Scientist: The target is RNA polymerase subunit sigma-70 from Megasphaera: MDIVTCHMVDARKFLLTIREQHYELEELKYERYLEENGLCIKVSNPARACISTGGSNDLSNIPVHIEQFMEQIVREEATLYQMRSQGKELISMLPDARGRAILKYYYIDFLTWEQVAMRIHLSPSRTFSSHRLALDELNQIIRTAWQQRLLDTLKIYCRKKDSSKQELRL

The starting nanobody, numbered sequentially along its chain, is: EVQLVESGGGLVQPGGSLTLSCAASGFTLGIYVMAWYRQAPGKKRELVAYIPQFIDPEYMKSVKGRFTISRDNAKNSVYLQMNSLRAEDTAVYYCAAFNLLSELDYWGQGTLVTVSS

The predicted pose of the binder on its target:
Amino acid sequence: MDIVTCHMVDARKFLLTIREQHYELEELKYERYLEENGLCIKVSNPARACISTGGSNDLSNIPVHIEQFMEQIVREEATLYQMRSQGKELISMLPDARGRAILKYYYIDFLTWEQVAMRIHLSPSRTFSSHRLALDELNQIIRTAWQQRLLDTLKIYCRKKDSSKQELRL
Amino acid sequence: EVQLVESGGGLVQPGGSLTLSCAASGFTLGIYVMAWYRQAPGKKRELVAYIPQFIDPEYMKSVKGRFTISRDNAKNSVYLQMNSLRAEDTAVYYCAAFNLLSELDYWGQGTLVTVSS
Repeated sequence: MDIVTCHMVDARKFLLTIREQHYELEELKYERYLEENGLCIKVSNPARACISTGGSNDLSNIPVHIEQFMEQIVREEATLYQMRSQGKELISMLPDARGRAILKYYYIDFLTWEQVAMRIHLSPSRTFSSHRLALDELNQIIRTAWQQRLLDTLKIYCRKKDSSKQELRL
Repeated sequence: EVQLVESGGGLVQPGGSLTLSCAASGFTLGIYVMAWYRQAPGKKRELVAYIPQFIDPEYMKSVKGRFTISRDNAKNSVYLQMNSLRAEDTAVYYCAAFNLLSELDYWGQGTLVTVSS
């Protein structure tokens, strides 16, 4: 019988990925806007560089490049929608209403910290501490739920191996 | 509709390598914990490896160091790189997805791996 070290889902990393996907998508939409309006600018990411002019045929490539942006935007919007839905479900596990509101405003609604603090009527300092407490509590809830899933579905009991007598059974 | 489709199984010699792929459709990997299971003839299905998002994967002892599970969120896919294959690795390999928030687990159809000379 194999014994495994349980690793937890990291709520902070997952929720941050939703925000990162949002800003990546907003960057892509802005690059498309620049292309459509002939406002192509030098960008730091070569993979997203504007169509460069190199000869008489360069104008024939603009519609294909724009179509590629449009296809990528649609795919990333669908991914963001599903990640936001998963994030809302995750946040709903948190029993504290203030904690849920902070996490929703920041990670799902993409508000700034100043906007979050105003909405929940707290100072910035209290907003940051409440956020950290909410994530810590959510991570603990996820750990407990995941350990139960490992036991019920995978028949694996999570433990630290520091004594010889405790084993997981399949 | 949700599907997990395994591929990459086949016949391989002992000591050889094989890469299994699992393509997910109908959901994004996101918060799901992805796993590979295997079932040899006459044996119980057993966990081979699992990989949560953003957290190190875990392996059964007999495959640790030989197998590597990975996920590619952009391709919505999970992989199992199997090296130094042995006869006892012969089994049908299944991809699975587990959500902490749902009781609906998803399973693939399985892909056969045979390690034989």

Colleague: Every structure and binding effect we discuss is a computational prediction, not a measurement.

Scientist: Is the binder's I55G/L100I/L101S variant affinity-enhancing, affinity-reducing or neutral?

Colleague: Affinity-enhancing, by prediction, so it becomes the working design. In a shifted pose, I100 in CDR3 keeps leucine's contacts with target I142 and W146 and adds M93, all hydrophobic partners. S101 gives up target E89, L90 and M93 and only grazes R149, while G55 in CDR2 loses target H7, M8 and V9. The fit at position 100 may outweigh those losses, but no swap is isolated.

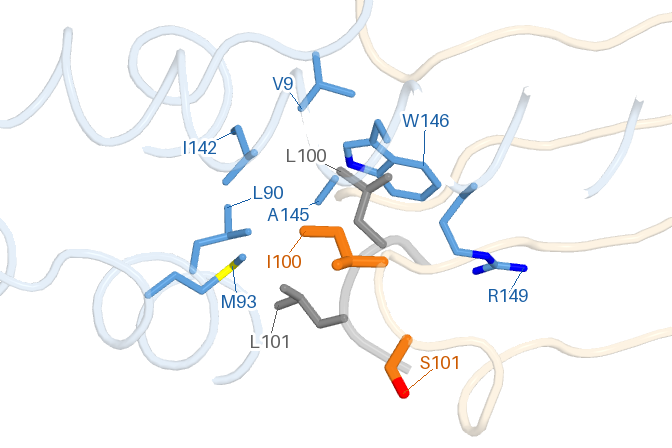
L100I/L101S near target M93, I142, W146 and R149, with old side chains gray, new ones orange and target residues blue. Each close-up shows one of several predicted models, with close polar atoms joined by dashes; the text counts only contacts that most of the models share.

Scientist: Is the F54T/D105Y variant going to bind worse than that working design?

Colleague: Yes, it is predicted to bind far worse, with no reliable placement on the target. In the working design, binder F54 rests against target K13 and F14, and binder D105 forms a salt bridge with target R149. Threonine offers much less surface than phenylalanine, and tyrosine lacks aspartate's charge, so either swap could be responsible.

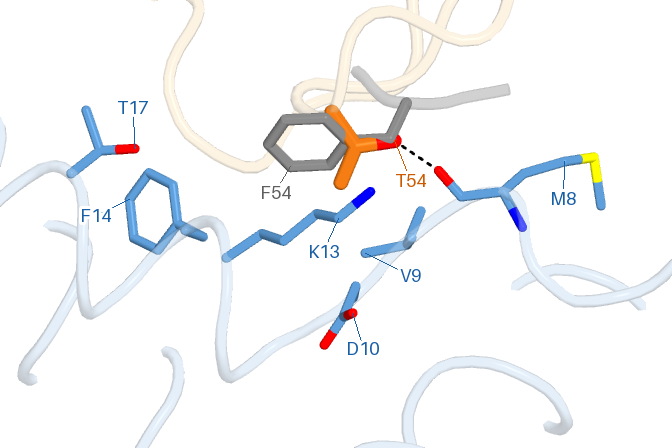
F54T beside target K13, F14 and T17.

Scientist: Would P52N/E58D/N99T make the binder better?

Colleague: Probably not; it looks far worse, and its modelled position is uncertain. Before the swaps, binder P52 lies against target M8, binder E58 brushes target I3, and binder N99 has a backbone hydrogen bond to target R149. Replacing rigid proline with polar asparagine might loosen CDR2 beside the methionine, though the other swaps may matter too.

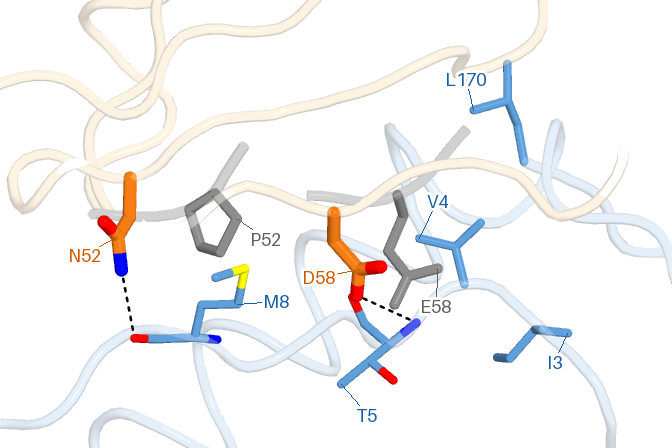
E58D and P52N with target I3, V4, T5 and M8.

Scientist: How would you classify I31Y/Y32S/V33Y?

Colleague: As strongly affinity-reducing in the prediction, which finds no convincing way to seat it. In the working design's CDR1, I31 contacts target F14, Q86 and L90, V33 meets target M8 and W146, and Y32 only skims target Q86. Tyrosines may be too bulky for the spaces that isoleucine and valine fill.

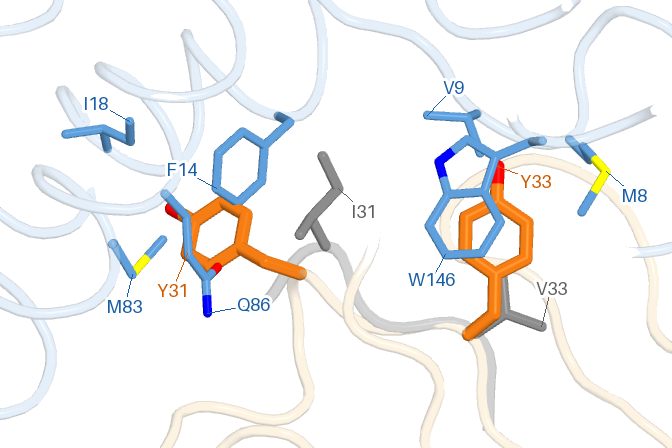
I31Y/V33Y laid onto the earlier design's pose, among target M8, F14, Q86 and W146.

Scientist: Is G55I/F98L going to bind the target worse?

Colleague: No, it is expected to bind better, and both swaps enter the working design. Isoleucine returns to binder position 55 and again covers H7, M8 and V9 in a target loop, supplying nonpolar surface that glycine lacks. Binder L98 contacts target W146 as phenylalanine did, while binder Q53 loses its packing against target F14. The restored loop contact is a plausible reason, but F98L may contribute.

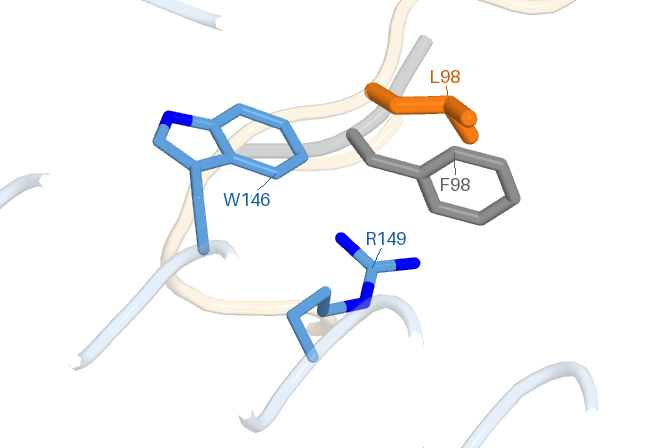
F98L beside target W146 and R149.

Scientist: Would G30R/E58D/N99S improve it?

Colleague: Probably not; the prediction is far worse. Binder R30 gains a hydrogen bond to target Q21, binder D58 stays marginal, and binder S99 keeps the backbone bond to target R149. However, the pose moves: binder I31 leaves target L90 and picks up Q82 and M83, and binder T28 trades its contacts with target Q82 and Q86 for a bond to T79. Displacing CDR1 may cost more than the new bonds return.

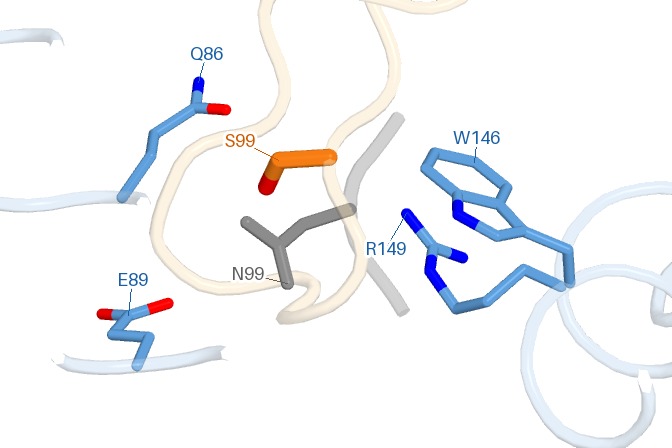
N99S with target Q86, E89, W146 and R149.

Scientist: Classify N99R/I100L/S102A: enhancing, reducing or neutral?

Colleague: Enhancing for predicted affinity, and all three swaps are carried forward. Binder R99 keeps the backbone bond to target R149 and adds a salt bridge to target E89, which suits its long, positive side chain. Binder L100 meets target M93, A145 and W146 as isoleucine did, and binder A102 stays at the edge. Binder I31 also gains target V9. The salt bridge is an attractive explanation, though it is not tested alone.

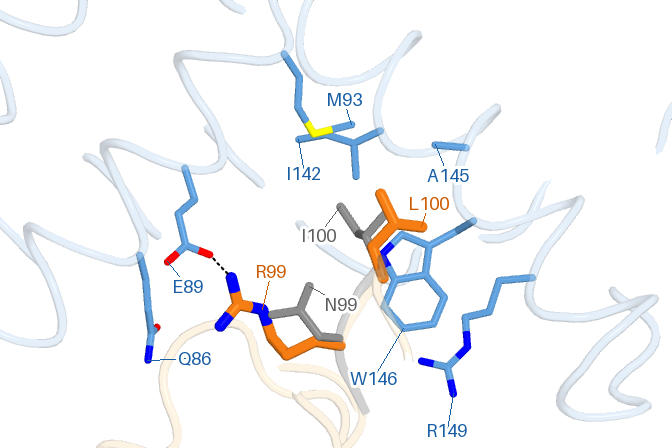
I100L and N99R among target E89, M93, A145, W146 and R149.

Scientist: Will G26E/Y50P bind worse?

Colleague: Yes, worse in the model, so the working design stays. Binder position 26 only brushes target Q82 either way. Binder Y50 spans target M8 and I156, whereas proline meets target L150 instead. The pose shifts, and binder I55 comes away from target H7, M8 and V9. New contacts, including a backbone bond between binder Q53 and target M8, apparently fail to replace that packing.

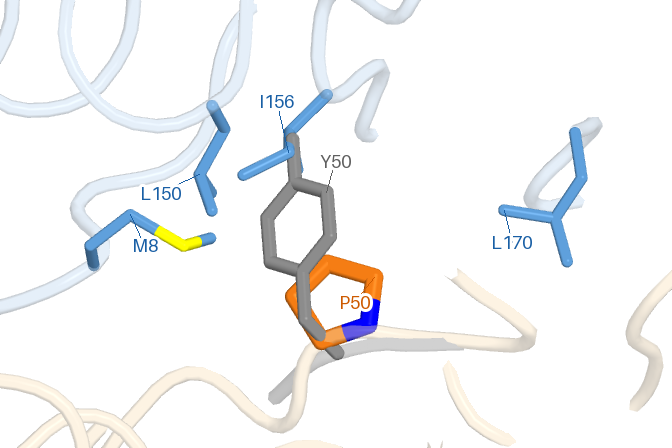
Y50P near target M8, L150 and I156, with the old binder laid onto the new pose.

Scientist: Would V33L/A102G make a better binder?

Colleague: Probably not; it is predicted to be much worse. Binder L33 keeps target W146 but loses M8, and in the altered pose binder I31 loses target V9, although binder F54 gains target F14. Binder G102, like alanine, hardly reaches target R149. The longer leucine may fit poorly where valine sits, or glycine may make CDR3 too flexible.

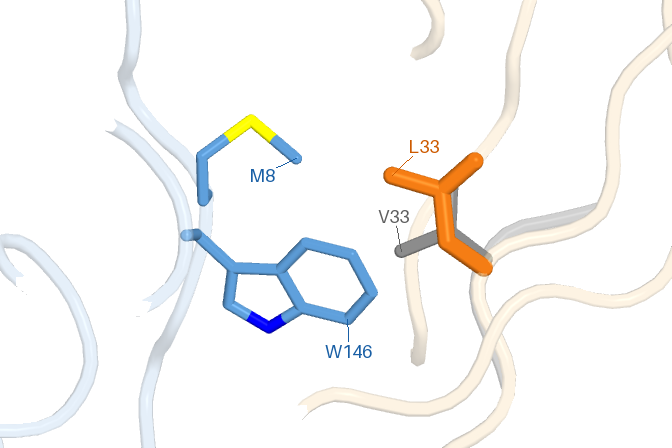
V33L with target M8 and W146.

Scientist: Which class does I31V/L98F/L100I fall into?

Colleague: Sharply affinity-reducing, as computed, with no trustworthy pose to inspect. In the working design, binder I31 reaches target V9, F14, Q86 and L90, binder L98 meets target L154, and binder L100 meets target M93, A145 and W146. F98 and I100 both appear in earlier working designs, which casts suspicion on the shorter valine without proving it responsible.

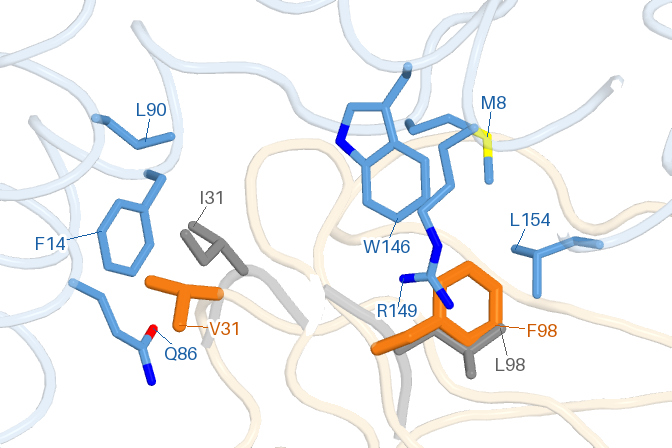
I31V/L98F laid onto the earlier design's pose, near target F14, Q86, L90 and L154.

Scientist: Is V33L/Q53Y going to bind worse?

Colleague: Yes, far worse by prediction. Binder Y53 settles against target F14, which glutamine only grazed, and other contacts appear as the pose moves. Yet binder L33 again loses target M8, and binder I31 again loses target V9. Seeing the same losses in both V33L variants suggests that compact valine fits this spot better.

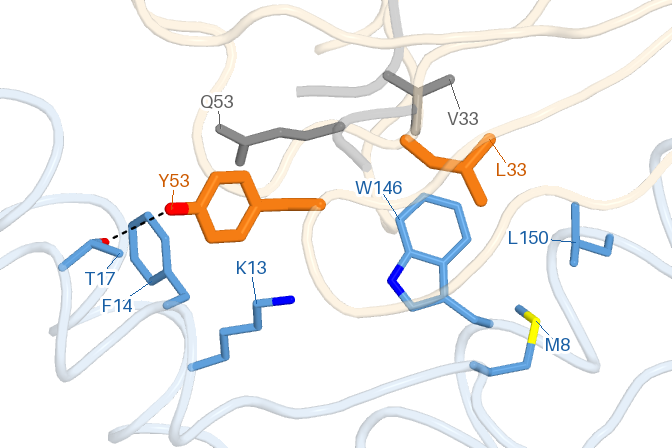
Q53Y and V33L with target M8, F14 and W146.

Scientist: Would Y50F/E58I help?

Colleague: Probably not; it looks far worse in the model. Without the hydroxyl, binder F50 keeps target M8 but exchanges I156 for L154. The binder shifts, and its I55 loses target V9. Neither glutamate nor isoleucine at binder position 58 touches the target consistently. These modest contact changes do not explain so large a drop.

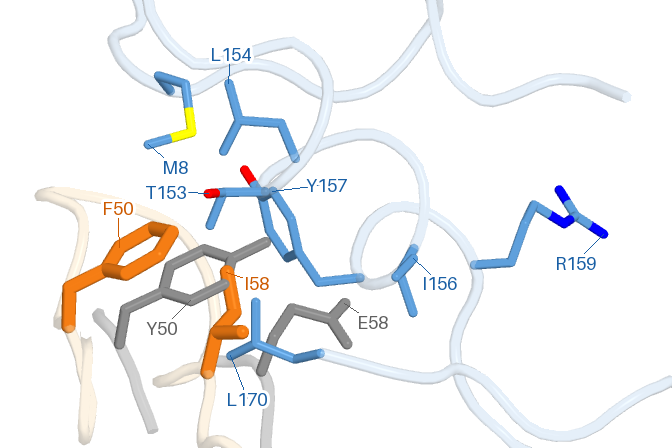
Y50F/E58I near target M8, L154 and I156.

Scientist: Is G30Y/I55L/R99H enhancing, reducing or neutral?

Colleague: It greatly reduces predicted affinity. Binder Y30 lies against target F14, T17 and M83, hydrogen-bonding to T17 and the F14 backbone. But binder H99, shorter and mostly uncharged, loses the salt bridge to target E89, and neither L55 nor I31 of the binder holds target V9. Those losses may outweigh even an extensive new patch.

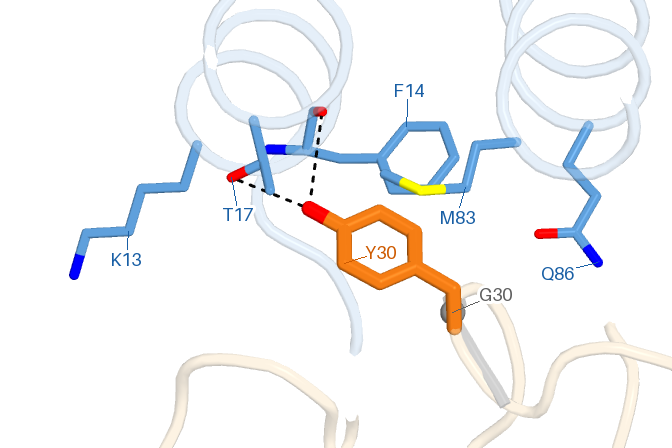
G30Y beside target F14, T17 and M83.

Scientist: Does I31L/Y50H bind the target worse?

Colleague: Yes, it is expected to bind much worse. Binder L31 keeps isoleucine's partners, including the backbone bond to target Q86, and binder L100 gains a backbone bond to target R149. Binder H50 retains target M8 but loses I156. The smaller, more polar ring may be the cause, though leucine could also fit less snugly among the same neighbours.

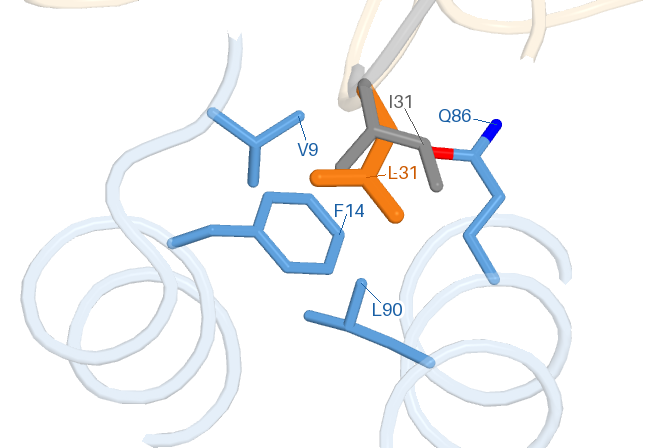
I31L among target V9, F14, Q86 and L90.

Scientist: Would G26N/F54N/L100I make the binder better?

Colleague: Probably not; the computed result is far worse. Binder N26 remains peripheral, and binder I100 keeps leucine's partners. Binder N54 still touches target K13 and adds a backbone bond to it, but loses target T17. Removing the broad phenyl ring from this target helix seems the likeliest cost, even though binder Q53 gains target F14.

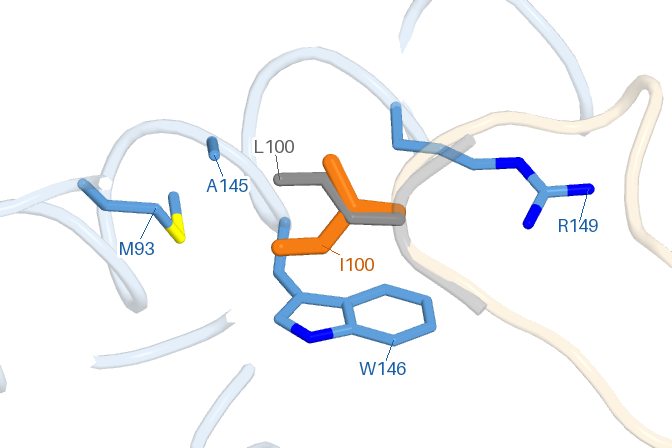
L100I with target M93, A145, W146 and R149.

Scientist: How does L100I/A102G/L104T classify?

Colleague: As affinity-reducing in the model. Binder I100 adds target I142, binder G102 stays marginal, and binder T104 loses leucine's faint contact with target E89. The pose changes, bringing binder Y37 onto target L154 and binder E58 onto target V4, but separating binder I31 from target V9. A reshaped CDR3 might be responsible; the contacts single out no swap.

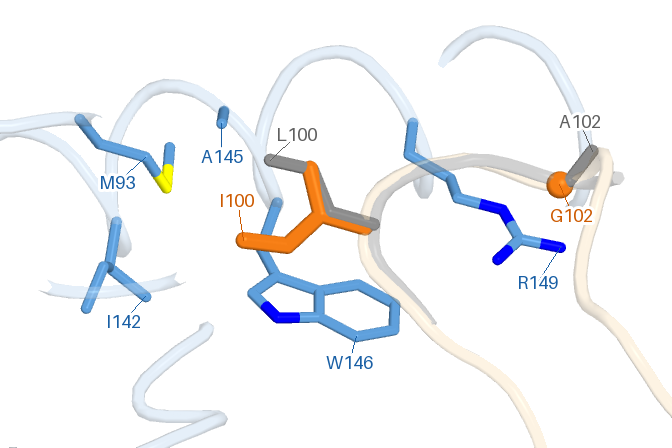
L100I/A102G near target M93, I142, W146 and R149.

Scientist: Is I31V/F54Y going to bind worse?

Colleague: Yes, predicted binding is far weaker. Binder V31 keeps the backbone bond to target Q86, but lies against Q82 instead of reaching V9, F14 and L90. Binder Y54 keeps target T17 and swings from K13 to F14 and M83. In this shifted pose, binder T28 loses its bond to target Q86. Both I31V variants fare badly, consistent with a need for isoleucine's extra reach.

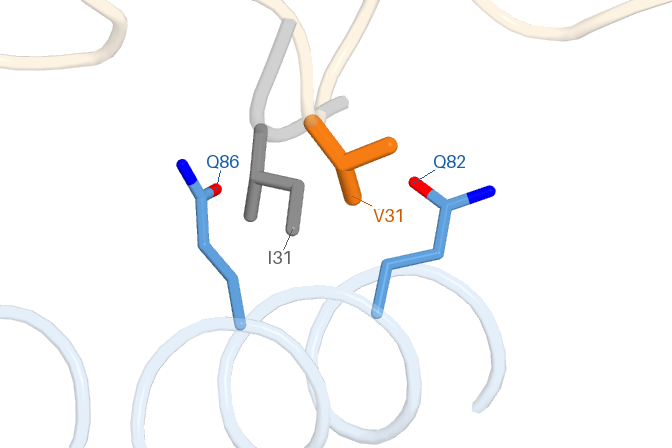
I31V beside target Q82 and Q86, with the old binder laid onto the new pose.

Scientist: Would G30V/S101E be an improvement?

Colleague: Probably not; it looks far worse, and the prediction cannot place it with confidence. Beforehand, binder G30 skims target F14 and Q86, and binder S101 skims target R149. Branched valine might crowd the interface or distort CDR1, while glutamate might be repelled by target E89. Both ideas are tentative without a dependable pose.

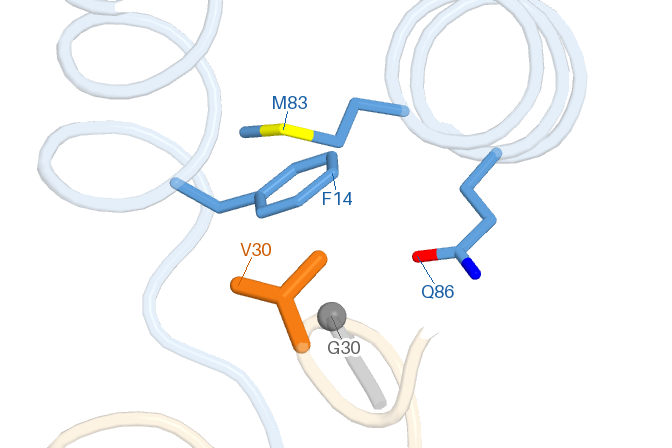
G30V laid onto the earlier design's pose, near target F14, M83 and Q86.

Scientist: Which design ranks best overall?

Colleague: The working design formed by N99R/I100L/S102A, which is predicted to bind far better than the start. With positions 55 and 100 back at their starting residues, its net swaps are F98L/N99R/L101S/S102A: EVQLVESGGGLVQPGGSLTLSCAASGFTLGIYVMAWYRQAPGKKRELVAYIPQFIDPEYMKSVKGRFTISRDNAKNSVYLQMNSLRAEDTAVYYCAALRLSAELDYWGQGTLVTVSS

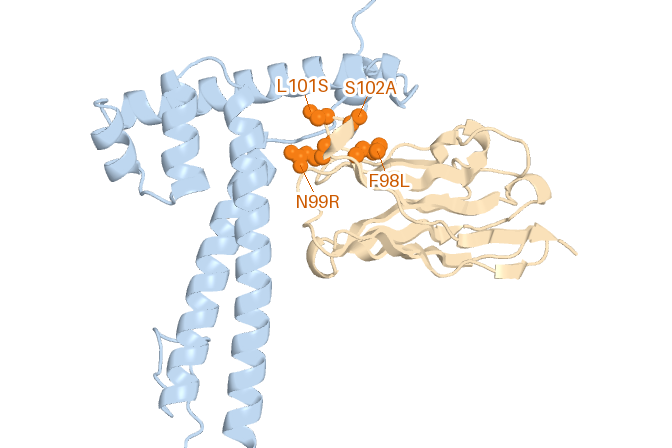
The whole final complex, with the target pale blue, the binder pale orange and side chains that differ from the start as orange spheres.

Scientist: What does this target want from a binder?

Colleague: The predictions favor closely fitted nonpolar side chains supported by salt bridges. In CDR1, that means I31 against target V9, F14, Q86 and L90, compact V33 against target M8 and W146, and backbone bonds from binder T28 and I31 to target Q86. In CDR2, Y50, P52 and I55 gather around target M8, while F54 covers target K13 and T17. Binder Y50 and framework L47 also hold target I156. In CDR3, they favor L98 on target L154, L100 on target M93, A145 and W146, positive R99 opposite target E89, and negative D105 opposite target R149.

They disfavor variants that replace binder G30, I31, Y50 or F54, enlarge V33, or remove those charges, even when the swap looks conservative. Because the swaps come in groups, each preference is an inference. Still, new contacts often fail to compensate when CDR1 slips or the grip on target M8 and V9 loosens.